# Designing a nanobody against a DinB-like protein

The target is a DinB-like domain-containing protein from Comamonadaceae: MPDPQGGGGHHNARMTERATFGITALRYAGAHIVEAMMGLVDAAHARWDVLPAPTRVNEVVDHLVEGDTVITLFPDEDGGWAPGPEVKVDVLAEGVETLALAEESPGRRLHDLPRF

The starting nanobody, numbered sequentially along its chain: QVQLQESGGGLVQAGGSLRLSCAASGTTVGSNAMGWYRQAPGKQREWVAGIKRSGETNYADFVKGRFTISRDNAKNTVFLQMNSLKPEDTAVYYCNRWVQFGDDPDGPWGKGTQVTVSS

Here is the predicted structure of the unmutated complex.
């Protein structure tokens, strides 16, 4: 299919709104992440627009490939959740898509998220 | 028992500024994440700004860049500096505990302080 020939610099953005999602927990099968507890975060990254629900890893990957932002949320000392590093797609040697963090630090790695 | 006393509201022209105060008793401001909320006539109460125990702050998009939350732990008081006020900011303003990504508090609520912005 031929590439669209983009017009000027003011091509109407596709009207596709990019969303920010947040992951609060992961489910594993063996060593593999299979689901994430993921919700839609509000514009201020302080509240949920859609509460977290179990979401298959391939659906999380689809959001990332389509340009949505996915962040982690870690429990904080105030009894709530604090935004953490962004999630990115990673590819295992066998070509399986999985999740990784764009930035890691002690206590804020992907496997430091609660399990469900 | 927790008591919250909001003050500093008033009538201002659009573009003006106000500084709200929230004096707390029966709880320690510096030991809780605290927030400001507002309720306009005919609307539900909505979160405006929050400050974590760490001092980290967050703001609803509709006030970002115009409002600043702060606190004075020695006075057990939370503040909301409101700049570049718009008629849409007209509401009763309340302070309370805040839990990021948590439920809004059920109470107790103070009486609030009225902010009215004339065009």
């Amino acid at each position: 299919m031929p590439d669209p020939q983009g017009g000027g610099g003011h091509h109407n953005a596709r009207m596709t709104e990019r969303a920010t999602f947040g992951i609060t927990a992961l489910r594993y099968a063996g060593a593999h992440i299979v689901e994430a507890m993921m919700g839609l975060v509000d514009a201020a990254h302080a509240r949920w627009d859609v509460l977290p629900a179990p979401t298959r890893v391939n659906e999380v990957v689809d959001h990332l490939v389509e340009g949505d932002t996915v962040i982690t949320l870690f429990p904080d000392e105030d009894g709530g959740w604090a935004p953490g590093p962004e999630v990115k797609v990673d590819v295992l040697a066998e070509g399986v898509e999985t999740l990784a963090l764009a930035e890691e630090s002690p206590g804020r790695r992907l496997h430091d998220l609660p399990r469900f | 028992q927790v008591q919250l006393q909001e003050s500093g509201g008033g009538l201002v022209q659009a573009g003006g500024s106000l500084r709200l105060s929230c004096a707390a008793s029966g709880t320690t401001v510096g030991s809780n994440a605290m927030g400001w909320y507002r309720q306009a006539p005919g609307k539900q109460r909505e979160w405006v700004a929050g400050i974590k125990r760490s001092g980290e702050t967050n703001y609803a998009d509709f006030v970002k860049g115009r409002f600043t939350i702060s606190r004075d732990n020695a006075k057990n008081t939370v503040f909301l500096q409101m700049n570049s006020l718009k008629p849409e900011d007209t509401a009763v303003y309340y302070c309370n505990r805040w839990v990021q990504f948590g439920d809004d508090p059920d109470g107790p609520w103070g009486k609030g302080t009225q902010v009215t912005v004339s065009s």

All structures and changes in binding described here are computed predictions, and none has been checked by experiment.

## Trial 1: Asn58 to Gly, Tyr59 to Asn, Phe101 to Leu

Problem: What follows from two swaps in the binder's CDR2 loop and one in CDR3?

Solution: Predicted affinity decreases sharply, and no reliable pose emerges. Binder Asn58 and Tyr59 only graze the target, but Phe101 nestles among target Val41, His45 through Trp48, Leu73 and Trp81. Leucine may fill this largely hydrophobic pocket poorly, although the combined swaps prevent singling it out.

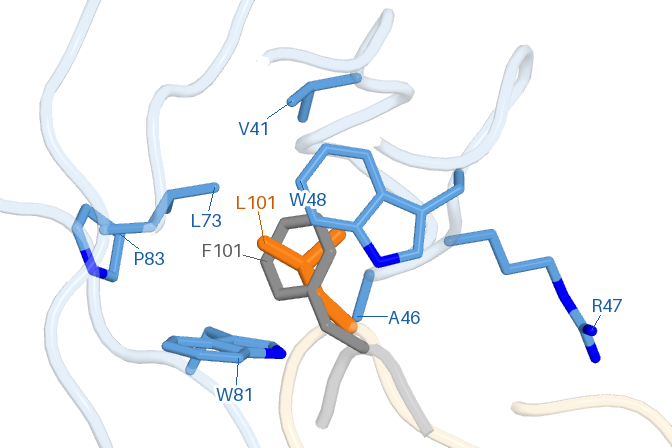
Phe101 to Leu near target Val41, Trp48 and Trp81, with the old side chain gray, the new one orange and target residues blue. In every panel, a dashed line is a polar contact in that particular model; some don't hold up in repeat predictions, and the text doesn't count them.

## Trial 2: Lys52 to Glu, Asn58 to Ser, Phe101 to Met

Problem: How does a charge reversal in CDR2 fare alongside these other swaps?

Solution: There is a large decrease in predicted affinity, with no dependable pose. Binder Lys52 forms a salt bridge with target Asp76, which glutamate would probably repel. Losing the ring at binder position 101 could also contribute.

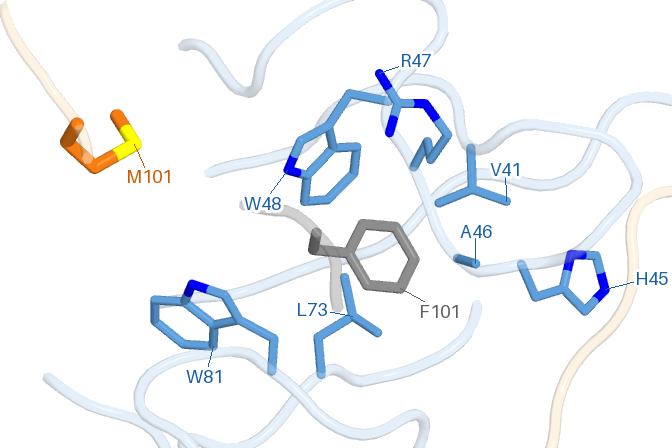
Phe101 to Met, overlaid on the earlier pose, near target Trp48, Leu73 and Trp81.

## Trial 3: Phe101 to Val

Problem: What does valine alone do at this CDR3 position?

Solution: Predicted affinity decreases steeply, and the binder's placement becomes uncertain. Valine is hydrophobic but short, so it probably cannot span the pocket lined by target Trp48, Leu73 and Trp81.

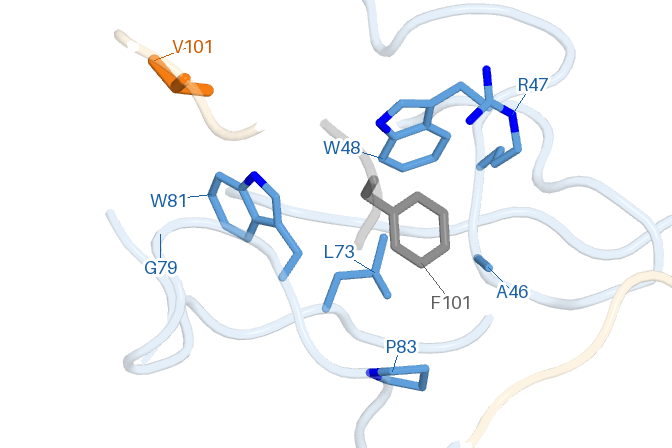
Phe101 to Val, overlaid on the earlier pose, near target Trp48, Leu73 and Trp81.

## Trial 4: Phe101 to Trp

Problem: How does a larger aromatic side chain compare?

Solution: It brings a large decrease in predicted affinity and no trustworthy pose. Tryptophan's fused rings may crowd the pocket, perhaps disturbing the backbone hydrogen bond between binder residue 101 and target Ala46.

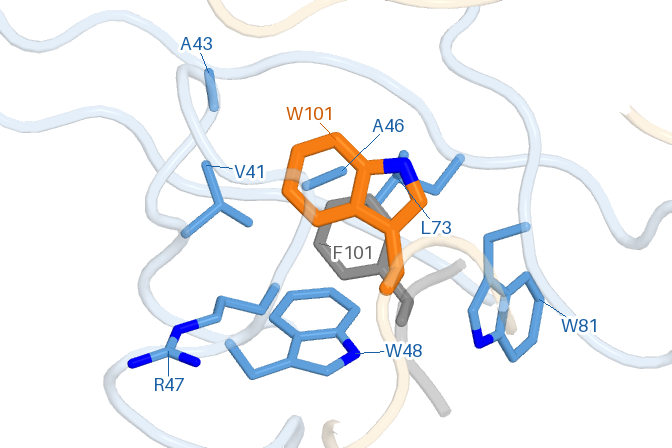
Phe101 to Trp near target Ala46, Trp48 and Trp81.

## Trial 5: Phe101 to Ile

Problem: What happens with a branched side chain one carbon larger than valine?

Solution: Again predicted affinity decreases greatly, without a settled pose. Isoleucine offers no flat face to target Trp48 and Trp81. With smaller and larger replacements both losing, the pocket seems to select for phenylalanine's shape.

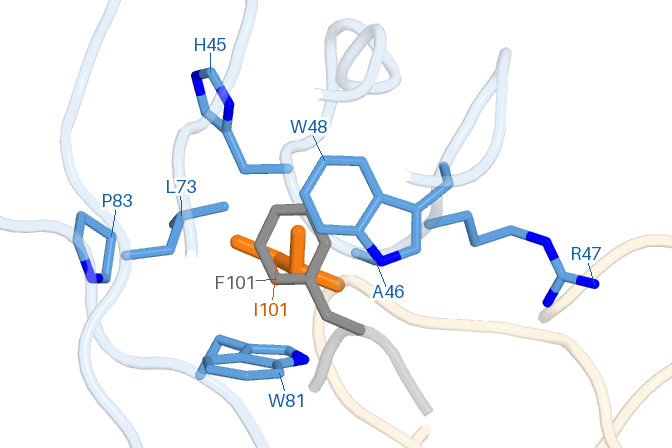
Phe101 to Ile near target Trp48, Leu73 and Trp81.

## Trial 6: Asn58 to Val

Problem: What comes of exchanging a polar CDR2 residue for a hydrophobic one?

Solution: Predicted affinity increases, and this design becomes the running best. Binder Asn58 brushes target Ala44, His45 and Ala46, whereas valine makes no persistent contact, so contacts do not explain the gain. Valine's preference for extended backbone might steady the binder here.

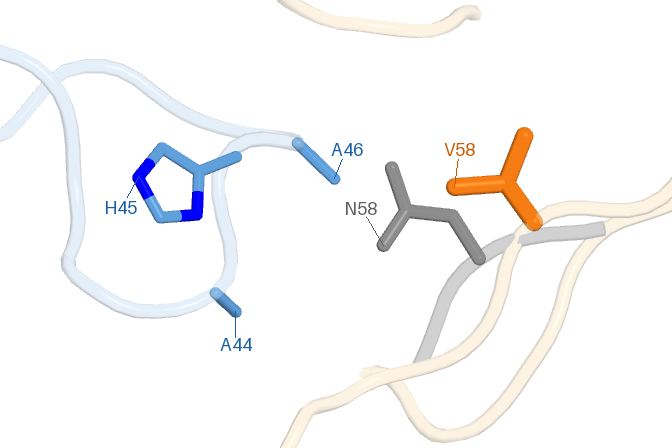
Asn58 to Val near target Ala44, His45 and Ala46.

## Trial 7: Lys52 to Asp, Arg53 to Asn, Val99 to Glu

Problem: With Val58 carried forward, what is the effect of making CDR2 and CDR3 more negative?

Solution: Predicted affinity decreases heavily, leaving no credible pose. In the running best, binder Lys52 pairs with target Asp76, Arg53 rests against target Glu77 and Asp78, and Val99 skims target Asp78 through Gly80. Removing positive charges and adding negative ones probably causes repulsion at this acidic stretch.

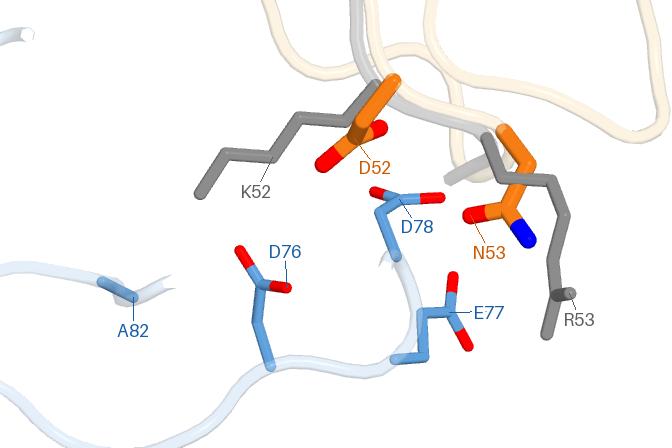
Lys52 to Asp and Arg53 to Asn, overlaid on the earlier pose, near target Asp76, Glu77 and Asp78.

## Trial 8: Ala33 to Gly, Val99 to Arg, Phe101 to Tyr

Problem: How does the binder respond to a smaller CDR1 residue and two larger CDR3 residues?

Solution: The decrease in predicted affinity is large, and the pose is unresolved. Glycine removes the methyl that binder Ala33 sets against target Asp78. Arginine may be too bulky beside target Gly79, and tyrosine could push a hydroxyl into the hydrophobic pocket. Any of these might be responsible.

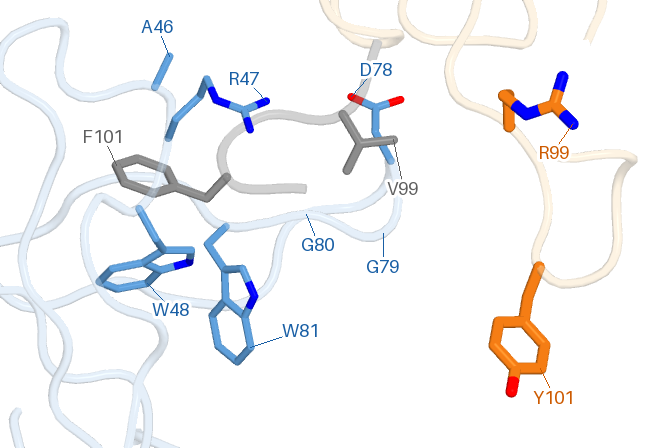
Phe101 to Tyr and Val99 to Arg, overlaid on the earlier pose, near target Trp48, Asp78 and Trp81.

## Trial 9: Ala33 to Ile, Gln100 to Leu, Gly102 to Asp

Problem: What if CDR1 gains bulk while both neighbours of binder Phe101 change?

Solution: Predicted affinity decreases markedly, and no convincing pose is found. Isoleucine may crowd target Asp78. Binder Gln100 shares a backbone hydrogen bond with target Trp81, which leucine could in principle keep. Binder Gly102 has no lasting contact, but its flexibility may help position Phe101. These effects cannot be separated.

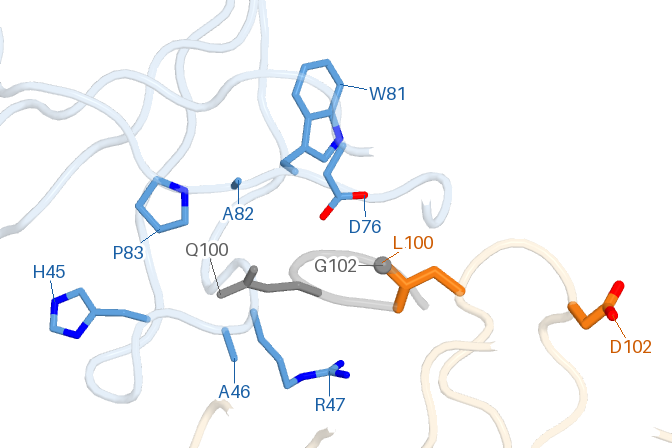
Gln100 to Leu and Gly102 to Asp, overlaid on the earlier pose, near target Ala46, Arg47 and Trp81.

## Trial 10: Arg53 to Leu, Phe101 to Ile, Asp104 to Glu

Problem: What results from two aliphatic swaps and a longer acid in CDR3?

Solution: A steep decrease in predicted affinity results, with no firm pose. Leucine removes a positive charge beside target Glu77 and Asp78, while glutamate could still form binder Asp104's salt bridge with target Arg47. Phe101 to Ile, already costly alone, may be explanation enough.

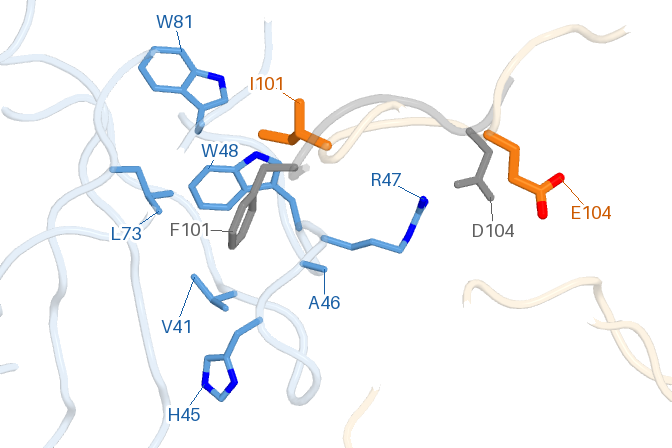
Phe101 to Ile and Asp104 to Glu, overlaid on the earlier pose, near target Arg47, Trp48 and Trp81.

## Trial 11: Ser54 to Arg, Val99 to Gln, Asp104 to Met

Problem: What happens when CDR2 gains a positive charge and CDR3 gains an amide and loses an acid?

Solution: Predicted affinity increases, making this the running best. Binder Ser54 has a backbone hydrogen bond to target Glu77, whereas Arg54 lies against that residue and forms a salt bridge. Where binder Val99 hardly reaches the target, Gln99 hydrogen-bonds to the backbone of target Asp78 and presses against Gly79.

Binder Met104 gives up the salt bridge to target Arg47 and gains no stable contact. The new polar contacts plausibly outweigh that loss, but no single swap can take the credit.

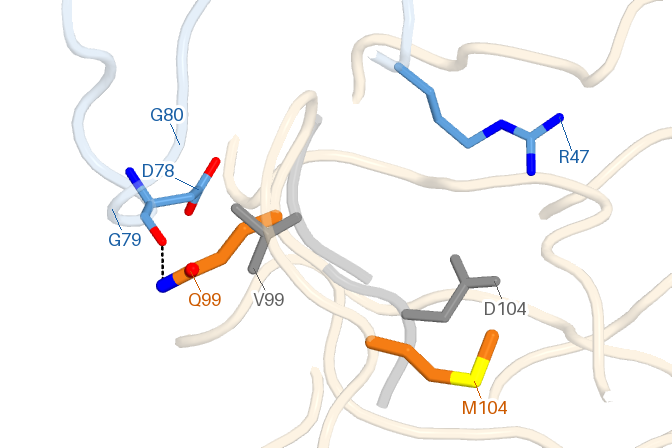
Val99 to Gln and Asp104 to Met near target Arg47, Asp78 and Gly79.

## Trial 12: Tyr59 to Thr

Problem: With Val58, Arg54, Gln99 and Met104 in place, how does a smaller residue fare at this CDR2 position?

Solution: Predicted affinity decreases. Binder Tyr59 lightly touches target Ala44, and threonine makes no regular contact. So faint a contact hardly explains the result, and the ring may instead support the binder's own fold.

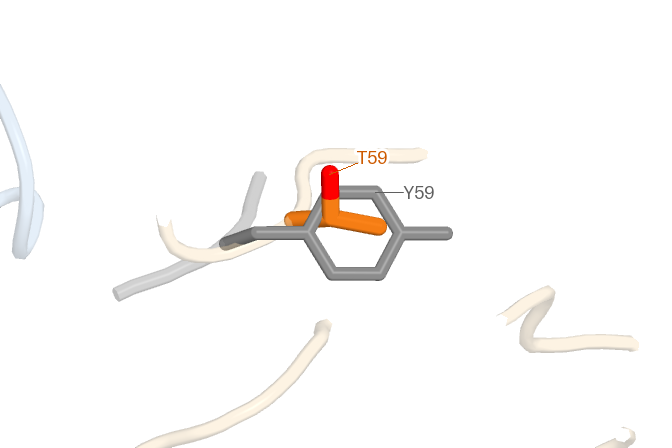
Tyr59 to Thr, with no target residue near enough to be drawn.

## Trial 13: Gln99 to Asn

Problem: What does shortening this CDR3 side chain by one carbon do?

Solution: Predicted affinity decreases sharply, and no clear pose remains. Asparagine keeps the amide but probably cannot reach the backbone of target Asp78 or cover Gly79 as glutamine does.

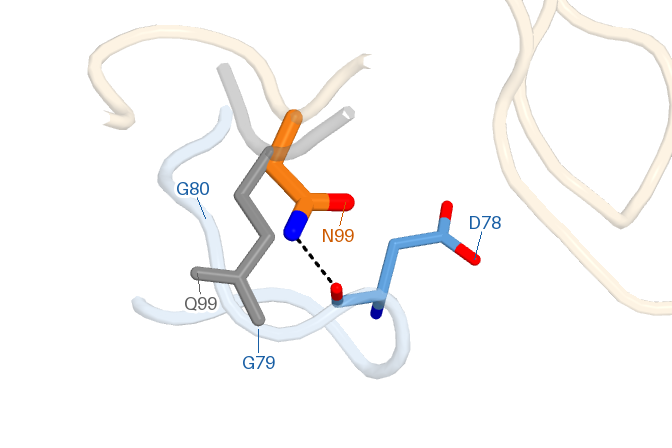
Gln99 to Asn near target Asp78, Gly79 and Gly80.

## Trial 14: Phe101 to Met

Problem: How does flexible methionine perform as the only swap?

Solution: It produces a large decrease in predicted affinity. Binder Met101 keeps the backbone hydrogen bond to target Ala46 and touches the same pocket residues except target Pro83. That difference alone explains little, but a thin, flexible chain probably fills the space less snugly than a rigid ring.

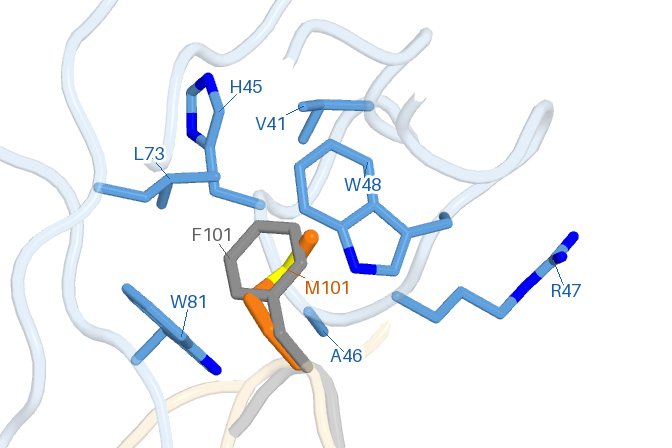
Phe101 to Met near target Ala46, Trp48 and Trp81.

## Trial 15: Arg53 to Pro, Arg54 to Pro, Phe101 to Ile

Problem: What do adjacent prolines in CDR2 do together with isoleucine in CDR3?

Solution: Predicted affinity decreases greatly, and the complex has no well-defined pose. Binder Arg53 and Arg54 form salt bridges with target Asp78 and Glu77, respectively. Prolines remove both charges and may distort the loop, though losing the Phe101 ring could account for the result by itself.

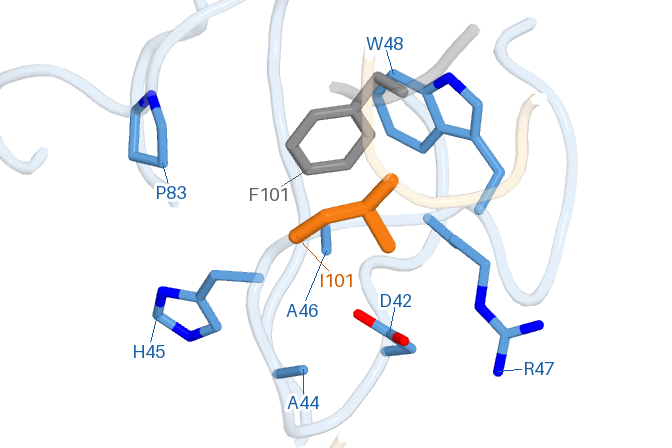
Phe101 to Ile, overlaid on the earlier pose, near target Ala46, Trp48 and Pro83.

## Trial 16: Arg54 to Ser, Gln99 to Glu, Phe101 to Leu

Problem: What follows when serine returns to CDR2 while CDR3 takes glutamate and leucine?

Solution: The swaps cause a large decrease in predicted affinity, with no reliable pose. Serine cannot form a salt bridge with target Glu77, charged glutamate cannot donate a hydrogen bond to the backbone of target Asp78, and leucine lacks the pocket-filling ring. All three may contribute.

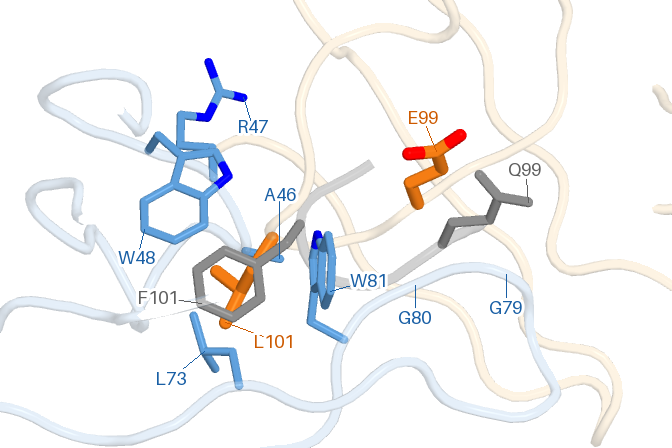
Phe101 to Leu and Gln99 to Glu near target Trp48, Gly79 and Trp81.

## The resulting design

The best design overall comes from trial 11 and carries Ser54 to Arg, Asn58 to Val, Val99 to Gln and Asp104 to Met. Its predicted affinity is far higher than the starting design's, although confidence in the modelled interface is only moderate.

Its sequence: QVQLQESGGGLVQAGGSLRLSCAASGTTVGSNAMGWYRQAPGKQREWVAGIKRRGETVYADFVKGRFTISRDNAKNTVFLQMNSLKPEDTAVYYCNRWQQFGDMPDGPWGKGTQVTVSS

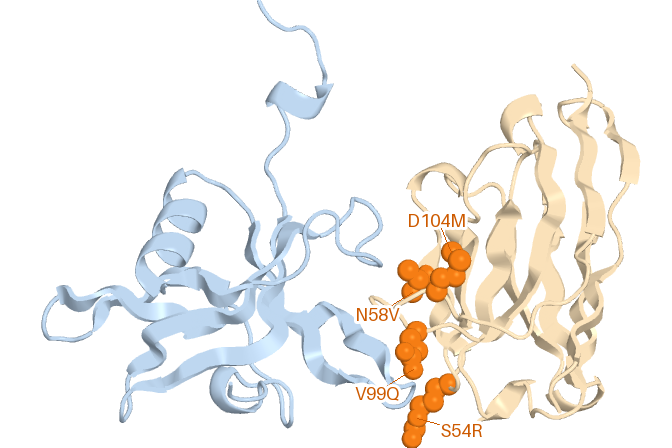
The whole final complex, with the target pale blue, the binder pale orange and side chains that differ from the start as orange spheres.

## What this target wants from a binder

The predictions most clearly favor phenylalanine at binder position 101, filling the pocket around target Val41, Trp48, Leu73 and Trp81. Its backbone and that of binder Gln100 add hydrogen bonds to target Ala46 and Trp81, respectively.

Facing target Asp76, Glu77 and Asp78, they favor the positive side chains of binder Lys52, Arg53 and Arg54, although this evidence comes from combined swaps. Binder position 99 appears to need glutamine's reach and hydrogen-bond donor. At the margins, the predictions favor Val58 and Tyr59, while the salt bridge to target Arg47 seems dispensable.

They argue against replacing Phe101, shortening Gln99 and, more tentatively, placing acids opposite the target's acidic stretch.